Target, an Abi family protein from Prevotellaceae (possibly a single domain): MDYDKQPINVDEQVALLQNRGLVIEDIATAKLQLRNISYFRIASYLRYMEEDRQFHHYKLGSTFEQAIDLYLFDKELRQLIFKAIQDIEISLRTKMIQIFSMEHGAFWFTNLSHSFLSCNS

Starting binder, a nanobody: QVQLVESGGGLVQAGGSLRLSCTASGRTIDNYDVAWFRQAPGKEREFLATVRPIGGRTYYMDSVKGRFTISRDKGKNTVYLQMDSLKPEDTAVYYCTAADGMDSDKLYWGQGTQVTVSS

Co-folded model of the target and the binder:
């Protein structure tokens, strides 16, 4: 049986991170960010700053703000990639329709009409 | 489960020294990160220092670096905070905390010990 970690309140999360050696420069902001983004999502980025993967000890001088910066960078990068993929898909769809129209002229129009009417979906 | 008990607090004159002890029961804290926090009246809880289980490496906040020393008494299930050159600003309730680094996000707290530094 897998044992899931139990969430602790935000005040305890801050203390836990500090206990493990993480510097938190602005505690009030960090608490707000933990509430809005979630501890578990931020923890994924904190792993890059761990000194020992078996123990959750952070490299000396690591900051909570560095983890937030990594989260925001990764989030923005994913949004840019997703937008670029959408633009490529739209362009490809447009060109395929244009090529079909030029190659099939009236004939493809006639055949598509019969197929469309018989498919009814 | 882990129970933490702080001791060694009290009244001391400025420039004096105290040694706080944090003794664990229920389980050994040899594999735990142990830290000291303090909270003065009307102020937010302040992290002071931590000691790691492996290698005994320590980390201190600048406000106490050079004056406070955290150490582990391996095998006695106890962590100390040696506080030297005490100032009235060090007056607070001091808390010991322990975090299991292996597989739990659970943080254990002691009940605290009062330190009062008179001018």
């Amino acid at each position: 049986m897998d044992y899931d970690k139990q969430p602790i309140n935000v005040d305890e999360q801050v203390a836990l991170l500090q206990n493990r050696g993480l510097v938190i420069e602005d505690i009030a902001t960090a608490k707000l960010q933990l509430r809005n983004i979630s501890y578990f999502r931020i923890a994924s980025y904190l792993r890059y700053m761990e000194e020992d993967r078996q123990f959750h000890h952070y490299k000396l001088g690591s900051t909570f703000e560095q983890a937030i910066d990594l989260y925001l960078f990764d989030k923005e990068l994913r949004q840019l990639i997703f937008k670029a993929i959408q633009d490529i898909e739209i362009s490809l769809r447009t060109k395929m329709i244009q090529i079909f129209s030029m190659e099939h002229g009236a004939f493809w129009f006639t055949n598509l009409s019969h197929s469309f009417l018989s498919c009814n979906s | 489960q882990v129970q933490l008990v702080e001791s060694g607090g009290g009244l001391v004159q400025a420039g004096g020294s105290l040694r706080l002890s944090c003794t664990a029961s229920g389980r050994t804290i040899d594999n735990y990160d142990v830290a000291w926090f303090r909270q003065a009246p009307g102020k937010e809880r302040e992290f002071l220092a931590t000691v790691r289980p492996i290698g005994g490496r320590t980390y201190y906040m600048d406000s106490v670096k050079g004056r406070f020393t955290i150490s582990r008494d391996k095998g006695k299930n106890t962590v100390y905070l040696q506080m030297d050159s005490l100032k009235p600003e060090d007056t607070a309730v001091y808390y010991c905390t322990a975090a299991d680094g292996m597989d739990s996000d659970k943080l254990y707290w002691g009940q605290g010990t009062q330190v009062t530094v008179s001018s």

The site combines helical target residues, including Ala15, Leu16, Asn19, Arg20 and Tyr39, with loop residues such as Glu51 and Phe55 to Tyr58. Numbering runs sequentially along each chain and follows no antibody scheme. All structures and binding effects come from computation, not measurement.

## Candidate 1

With p.Ala35Leu + p.Ile54Pro, the nanobody ranks worse than the starting design, which remains the current lead. Originally, Ala35 in CDR1 rests against target Asn19, and Ile54 in CDR2 against target Phe55. The candidate has no reliable pose, so crowding by leucine and loop distortion by proline are only possibilities.

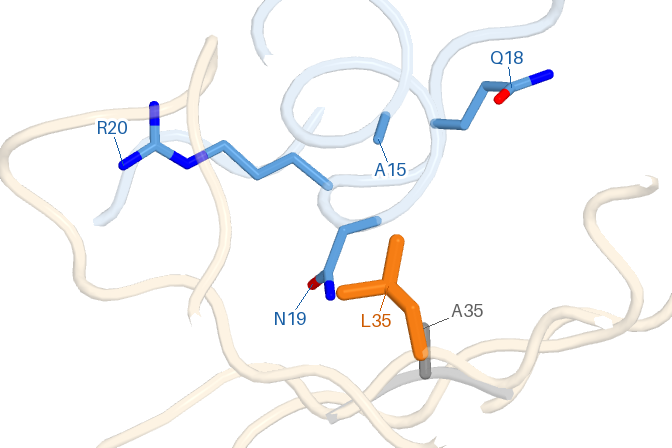
p.Ala35Leu, overlaid on the earlier pose near target Gln18 and Asn19, with the old side chain gray, the new one orange and target residues blue. Throughout, dashed lines are the polar contacts of just the one model drawn; only those that persist from model to model count as bonds in the text.

## Candidate 2

Computed binding falls sharply with p.Ile54Leu + p.Gly101Tyr. In the current lead, Ile54 touches target Phe55, and Gly101 in CDR3 forms a backbone-to-backbone hydrogen bond with target His56. Tyrosine may not suit that close approach, but the placement is uncertain and the changes are not tested separately.

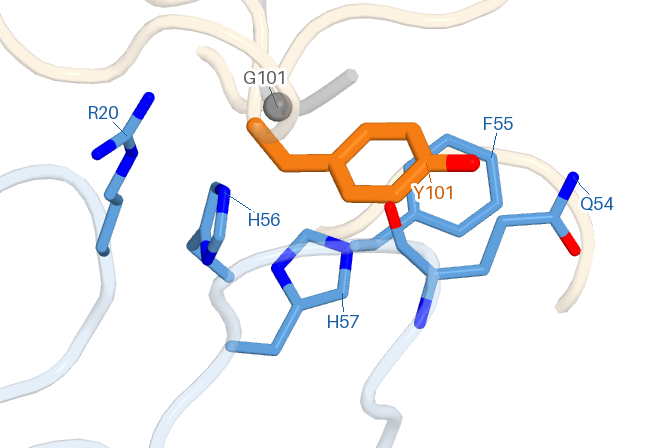
p.Gly101Tyr, overlaid on the earlier pose near target Phe55 and His56.

## Candidate 3

The single change p.Ser104Leu ranks worse. Ser104 in CDR3 hydrogen-bonds to target Arg20 through its backbone, which leucine could in principle also do. No dependable pose emerges, perhaps because this part of the loop prefers serine's small side chain.

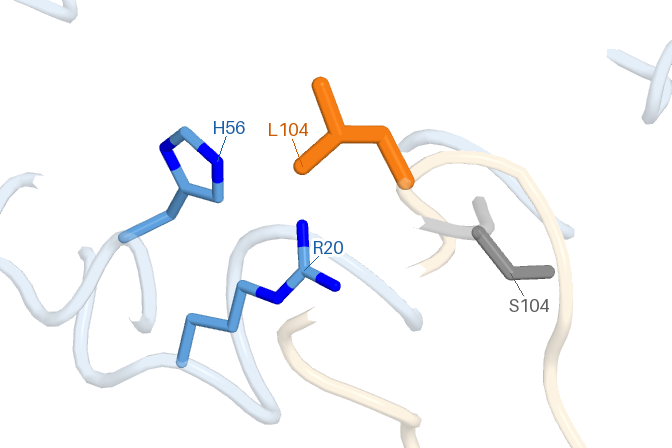
p.Ser104Leu with target Arg20 and His56.

## Candidate 4

With p.Leu107Trp, computed binding goes down steeply. Leu107 in CDR3 lies against Ala15, Leu16 and Asn19 on the target helix. The tryptophan variant cannot be placed with confidence, suggesting that its large, rigid ring does not fit there.

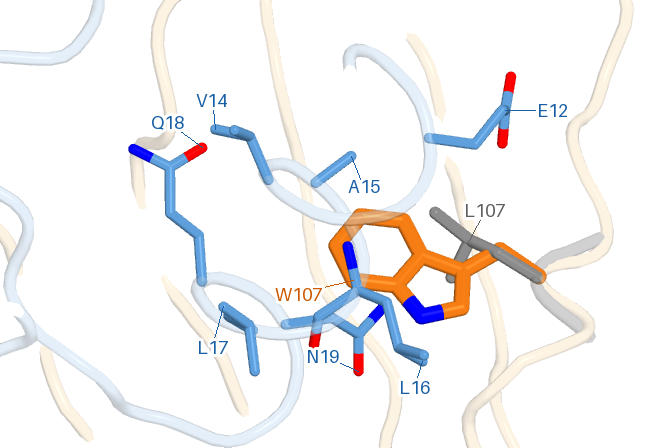
p.Leu107Trp, overlaid on the earlier pose near target Ala15, Leu16 and Asn19.

## Candidate 5

The pair p.Gly55Asp + p.Ala99Ser ranks better and becomes the current lead. Binder position 55 in CDR2 has no stable target contact before or after. In CDR3, Ala99 only grazes target Leu16, Asn19 and Arg20, whereas Ser99 hydrogen-bonds to Arg20. Binder Asp33 loses its packing on target His57, and Gly101 its bond to target His56. The added hydroxyl is a plausible source of the gain, though it is not isolated.

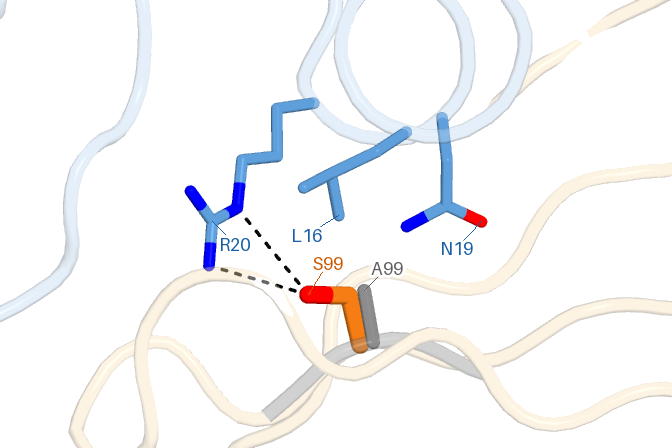
p.Ala99Ser with target Leu16, Asn19 and Arg20.

## Candidate 6

Combining p.Thr97Asp + p.Asp103Tyr gives a far worse rank. Both positions lie in CDR3, where Thr97 hydrogen-bonds to target Asn19 and Asp103 only brushes target Arg20. A partly buried charge at 97 could be costly, but no reliable pose is available to support this.

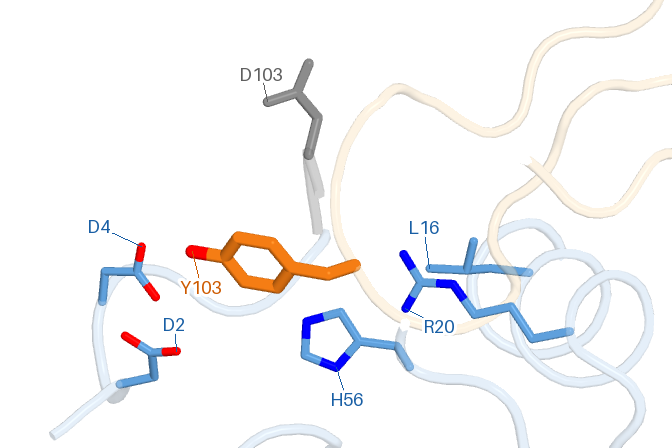
p.Asp103Tyr, overlaid on the earlier pose near target Arg20 and His56.

## Candidate 7

Computed binding drops heavily for p.Ser99Tyr + p.Asp105Tyr. In the current lead's CDR3, Ser99 bonds to target Arg20, while Asp105 touches target Leu16 and hydrogen-bonds to target Tyr39. The new pose is uncertain; the added rings may overcrowd the loop, but neither can be blamed alone.

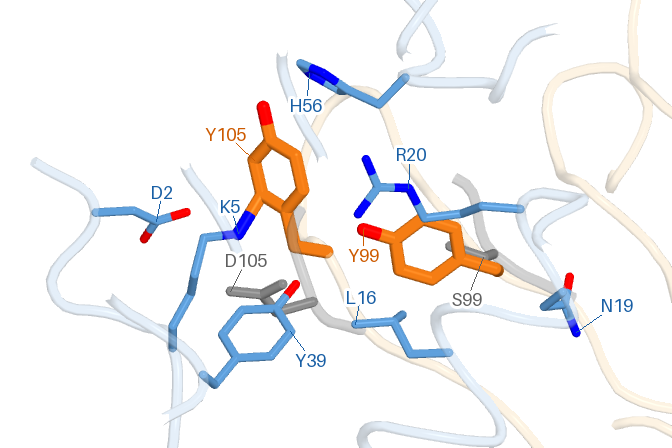
p.Ser99Tyr + p.Asp105Tyr with target Leu16, Arg20 and Tyr39.

## Candidate 8

The changes p.Ala35Thr + p.Thr97Gln rank much worse. Binder Ala35 and Thr97 both hydrogen-bond with target Asn19, the alanine through its backbone. Both replacements are larger, and the lack of a credible pose is consistent with limited room around that asparagine.

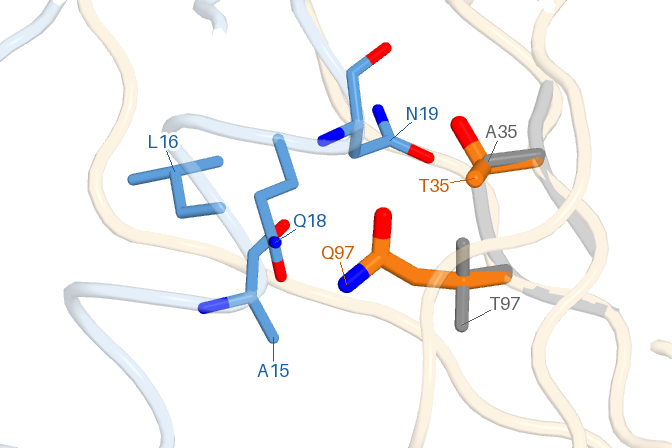
p.Ala35Thr + p.Thr97Gln, overlaid on the earlier pose near target Ala15 and Asn19.

## Candidate 9

With p.Ala98Asn + p.Leu107Tyr, computed binding is far lower. Ala98 in CDR3 lies at the edge of contact with target Asn19, and Leu107 covers the helix beside it. No pose is well defined. The result echoes tryptophan at 107, although Asn98 may contribute.

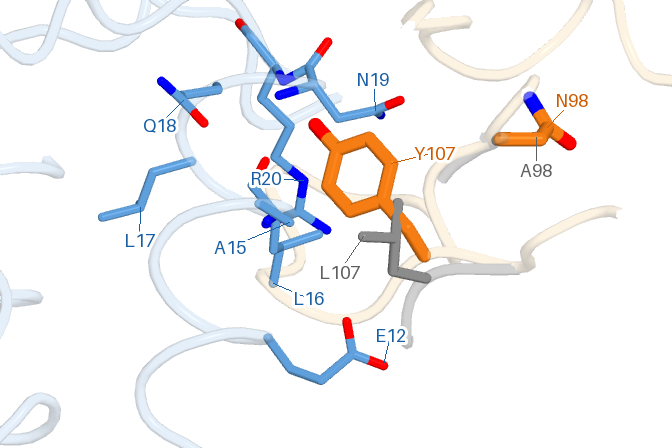
p.Ala98Asn + p.Leu107Tyr, overlaid on the earlier pose near target Ala15, Leu16 and Asn19.

## Candidate 10

Computed binding goes up with p.Asp105Leu, making this the current lead. Binder Asp105 touches target Leu16 and hydrogen-bonds to Tyr39; leucine instead packs against Tyr39. Binder Gly101 also regains a backbone bond to target His56. This largely nonpolar patch probably suits a hydrocarbon better than a carboxylate, even at the cost of the Tyr39 bond.

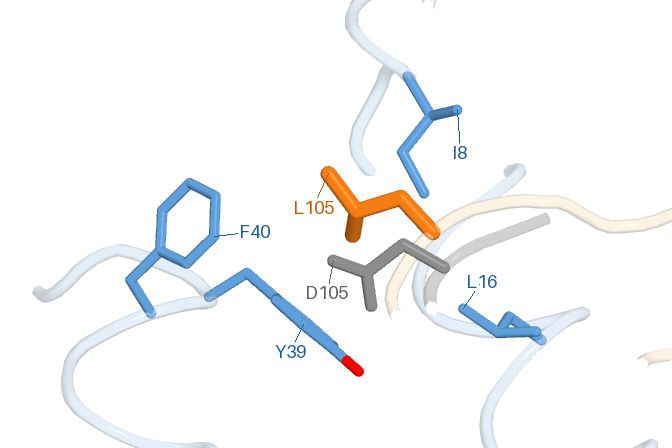
p.Asp105Leu with target Ile8, Leu16, Tyr39 and Phe40.

## Candidate 11

The conservative change p.Leu107Ile ranks worse. Isoleucine keeps leucine's contacts with target Ala15, Leu16 and Asn19, and binder Arg45 gains a hydrogen bond to the target Asp11 backbone. The contacts do not explain the decline, though branching nearer the backbone may give a poorer fit.

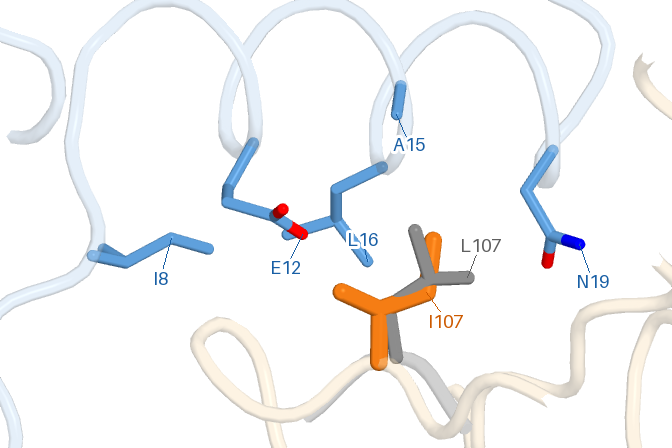
p.Leu107Ile with target Ala15, Leu16 and Asn19.

## Candidate 12

For p.Ala98Tyr + p.Leu107Glu, computed binding goes down a long way. Binder Ala98, only just touching target Asn19, becomes bulky, while Leu107, packed on target Ala15 and Leu16, becomes charged. Either could disrupt the helix contact, and the candidate finds no convincing pose.

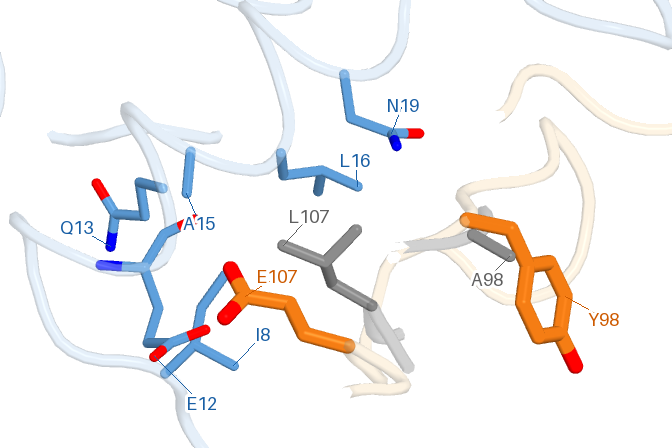
p.Ala98Tyr + p.Leu107Glu, overlaid on the earlier pose near target Glu12, Leu16 and Asn19.

## Candidate 13

The combination p.Arg52Ser + p.Leu105Trp ranks worse. Arg52 in CDR2 forms a salt bridge with target Glu51, lies against His57 and bonds to the Tyr58 backbone; serine keeps none of these. Binder Trp105 retains target Tyr39 and also reaches Ile8. Losing the arginine may outweigh that broader packing, but tryptophan's own effect is unknown.

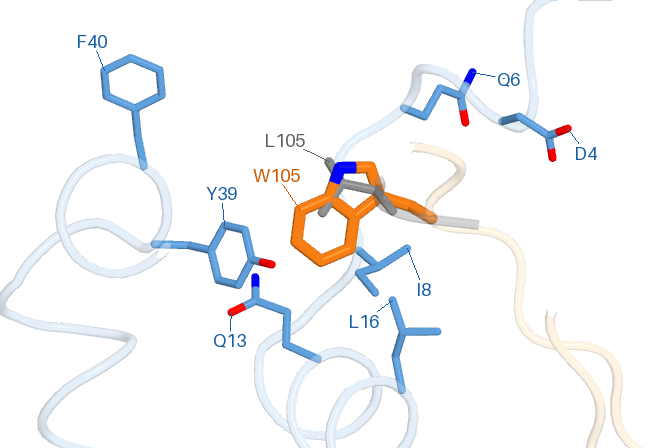
p.Leu105Trp with target Ile8, Tyr39 and Phe40.

## Candidate 14

Computed binding declines markedly with p.Arg52Thr + p.Ser104Asp. Of the arginine's target partners, Thr52 keeps only His57. Binder Ser104 lightly touches target Leu16, Arg20 and Tyr39, whereas aspartate has no lasting contact. The pose shifts, and binder Asp33 loses its backbone bond to target Asn19. Either change may be responsible.

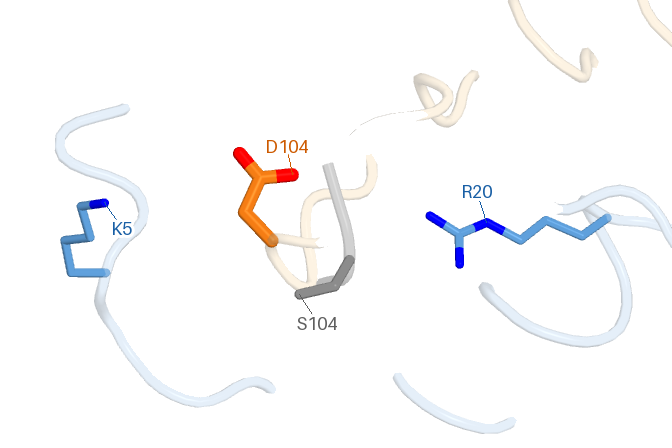
p.Ser104Asp with target Lys5 and Arg20.

## Candidate 15

With p.Asp33Tyr, the nanobody ranks better, and this candidate becomes the current lead. Like the aspartate, Tyr33 in CDR1 packs against target Asn19 and Arg20 and hydrogen-bonds to His57, but it also bonds to the His56 backbone. Binder Ser99 gains a bond to target Asn19, while binder Arg57 loses its salt bridge to target Glu51. The longer aromatic side chain appears to span helix and loop more effectively.

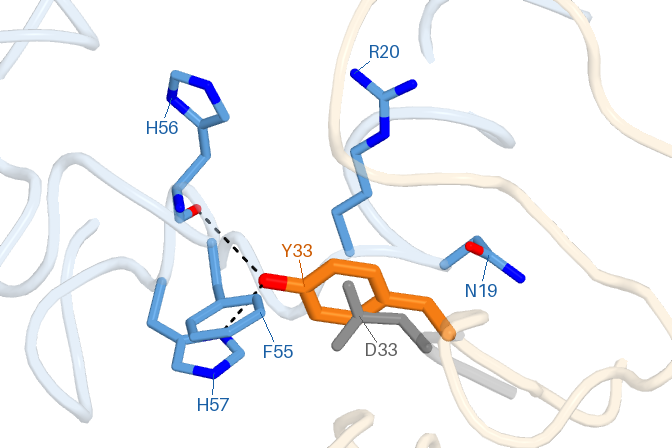
p.Asp33Tyr with target Asn19, Arg20, His56 and His57.

## Candidate 16

Computed binding is essentially unchanged by p.Asp100Ser, and the current lead stays. Asp100 in CDR3 bonds through its backbone to target Arg20, whereas serine has no persistent contact. New packing of binder Tyr33 on target His57, and binder Arg57 on target Leu60, may offset the loss.

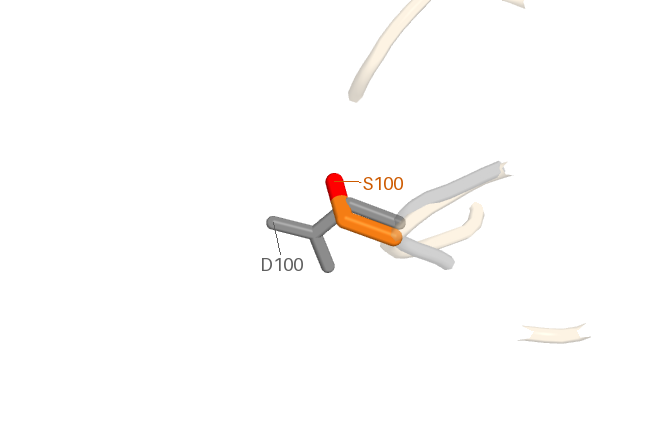
p.Asp100Ser, with no target residue near enough to draw.

## Candidate 17

The pair p.Ile54Gly + p.Met102Gly ranks better and takes over as the current lead. Binder position 54 gives up most of its contact with target Phe55. In CDR3, Met102 only skims target Gln54 and His56, while Gly102 makes a backbone bond to Arg20, and neighboring Asp103 gains a salt bridge with target Arg47.

At target His57, binder Tyr33 trades a hydrogen bond for packing, and binder Pro53 trades packing for a backbone bond. Binder Arg52 loses its bond to target Tyr58. The glycines may let the loops settle more favorably, but their contributions cannot be separated.

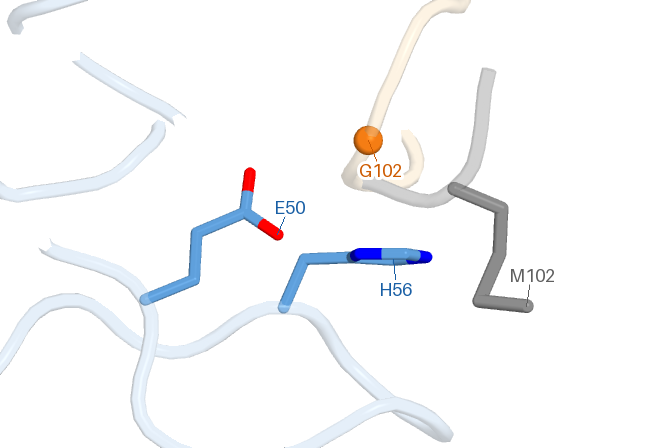
p.Met102Gly, with the old binder overlaid on the new pose near target Glu50 and His56.

## Candidate 18

With p.Tyr59Phe + p.Thr97Gly, the rank is about the same, so the changes are not retained. Binder position 59 in CDR2 moves from target Val23 to Gly21 and Leu60. Gly97 keeps the backbone bond to target Asn19 but loses threonine's side-chain bond. Binder Thr50 gains packing on Asn19, while Tyr33 loses its backbone bond there and Arg52 its salt bridge to target Glu51. These shifts may roughly cancel.

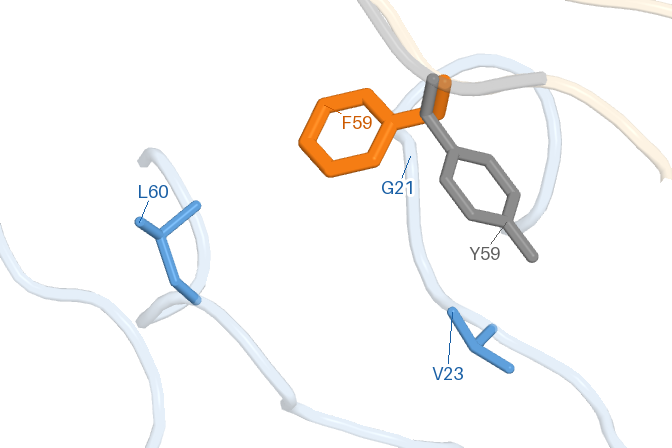
p.Tyr59Phe with target Gly21, Val23 and Leu60.

## Final design and target preferences

Candidate 17 is the best design overall. It carries p.Asp33Tyr + p.Ile54Gly + p.Gly55Asp + p.Ala99Ser + p.Met102Gly + p.Asp105Leu, ranks far better than the start and has a confidently predicted interface.

Final sequence: QVQLVESGGGLVQAGGSLRLSCTASGRTIDNYYVAWFRQAPGKEREFLATVRPGDGRTYYMDSVKGRFTISRDKGKNTVYLQMDSLKPEDTAVYYCTASDGGDSLKLYWGQGTQVTVSS

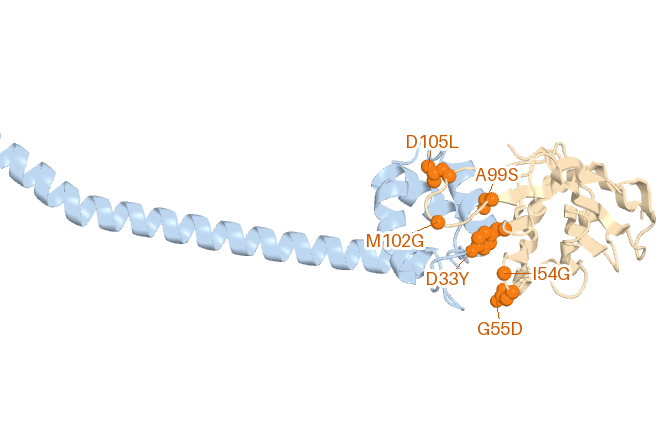
The final complex, with the target pale blue, the binder pale orange and side chains that differ from the start as orange spheres.

The predictions favor a close polar fit around target Asn19 and Arg20. Binder Tyr33 links these residues to the His56–His57 loop, while Ala35, Thr50, Thr97 and Ser99 surround Asn19. The backbone at binder positions 100, 102 and 104 engages Arg20. Every candidate that further enlarges position 35, 97, 98 or 99 ranks worse, though always alongside another change.

Nonpolar contacts flank this center. Leucine is favored at binder position 107, against target Ala15 and Leu16, and is preferred to aspartate at 105, against target Tyr39 and Phe40. Framework Phe37, Phe47 and Trp109 add packing along the helix. Binder Arg52 and Asp103 complement target Glu51 and Arg47, and glycines at 54 and 102 are favored as a pair.

The predictions argue most directly against tryptophan or isoleucine at binder position 107 and leucine at 104. Paired changes also caution against shortening Arg52 or placing tyrosine at 101.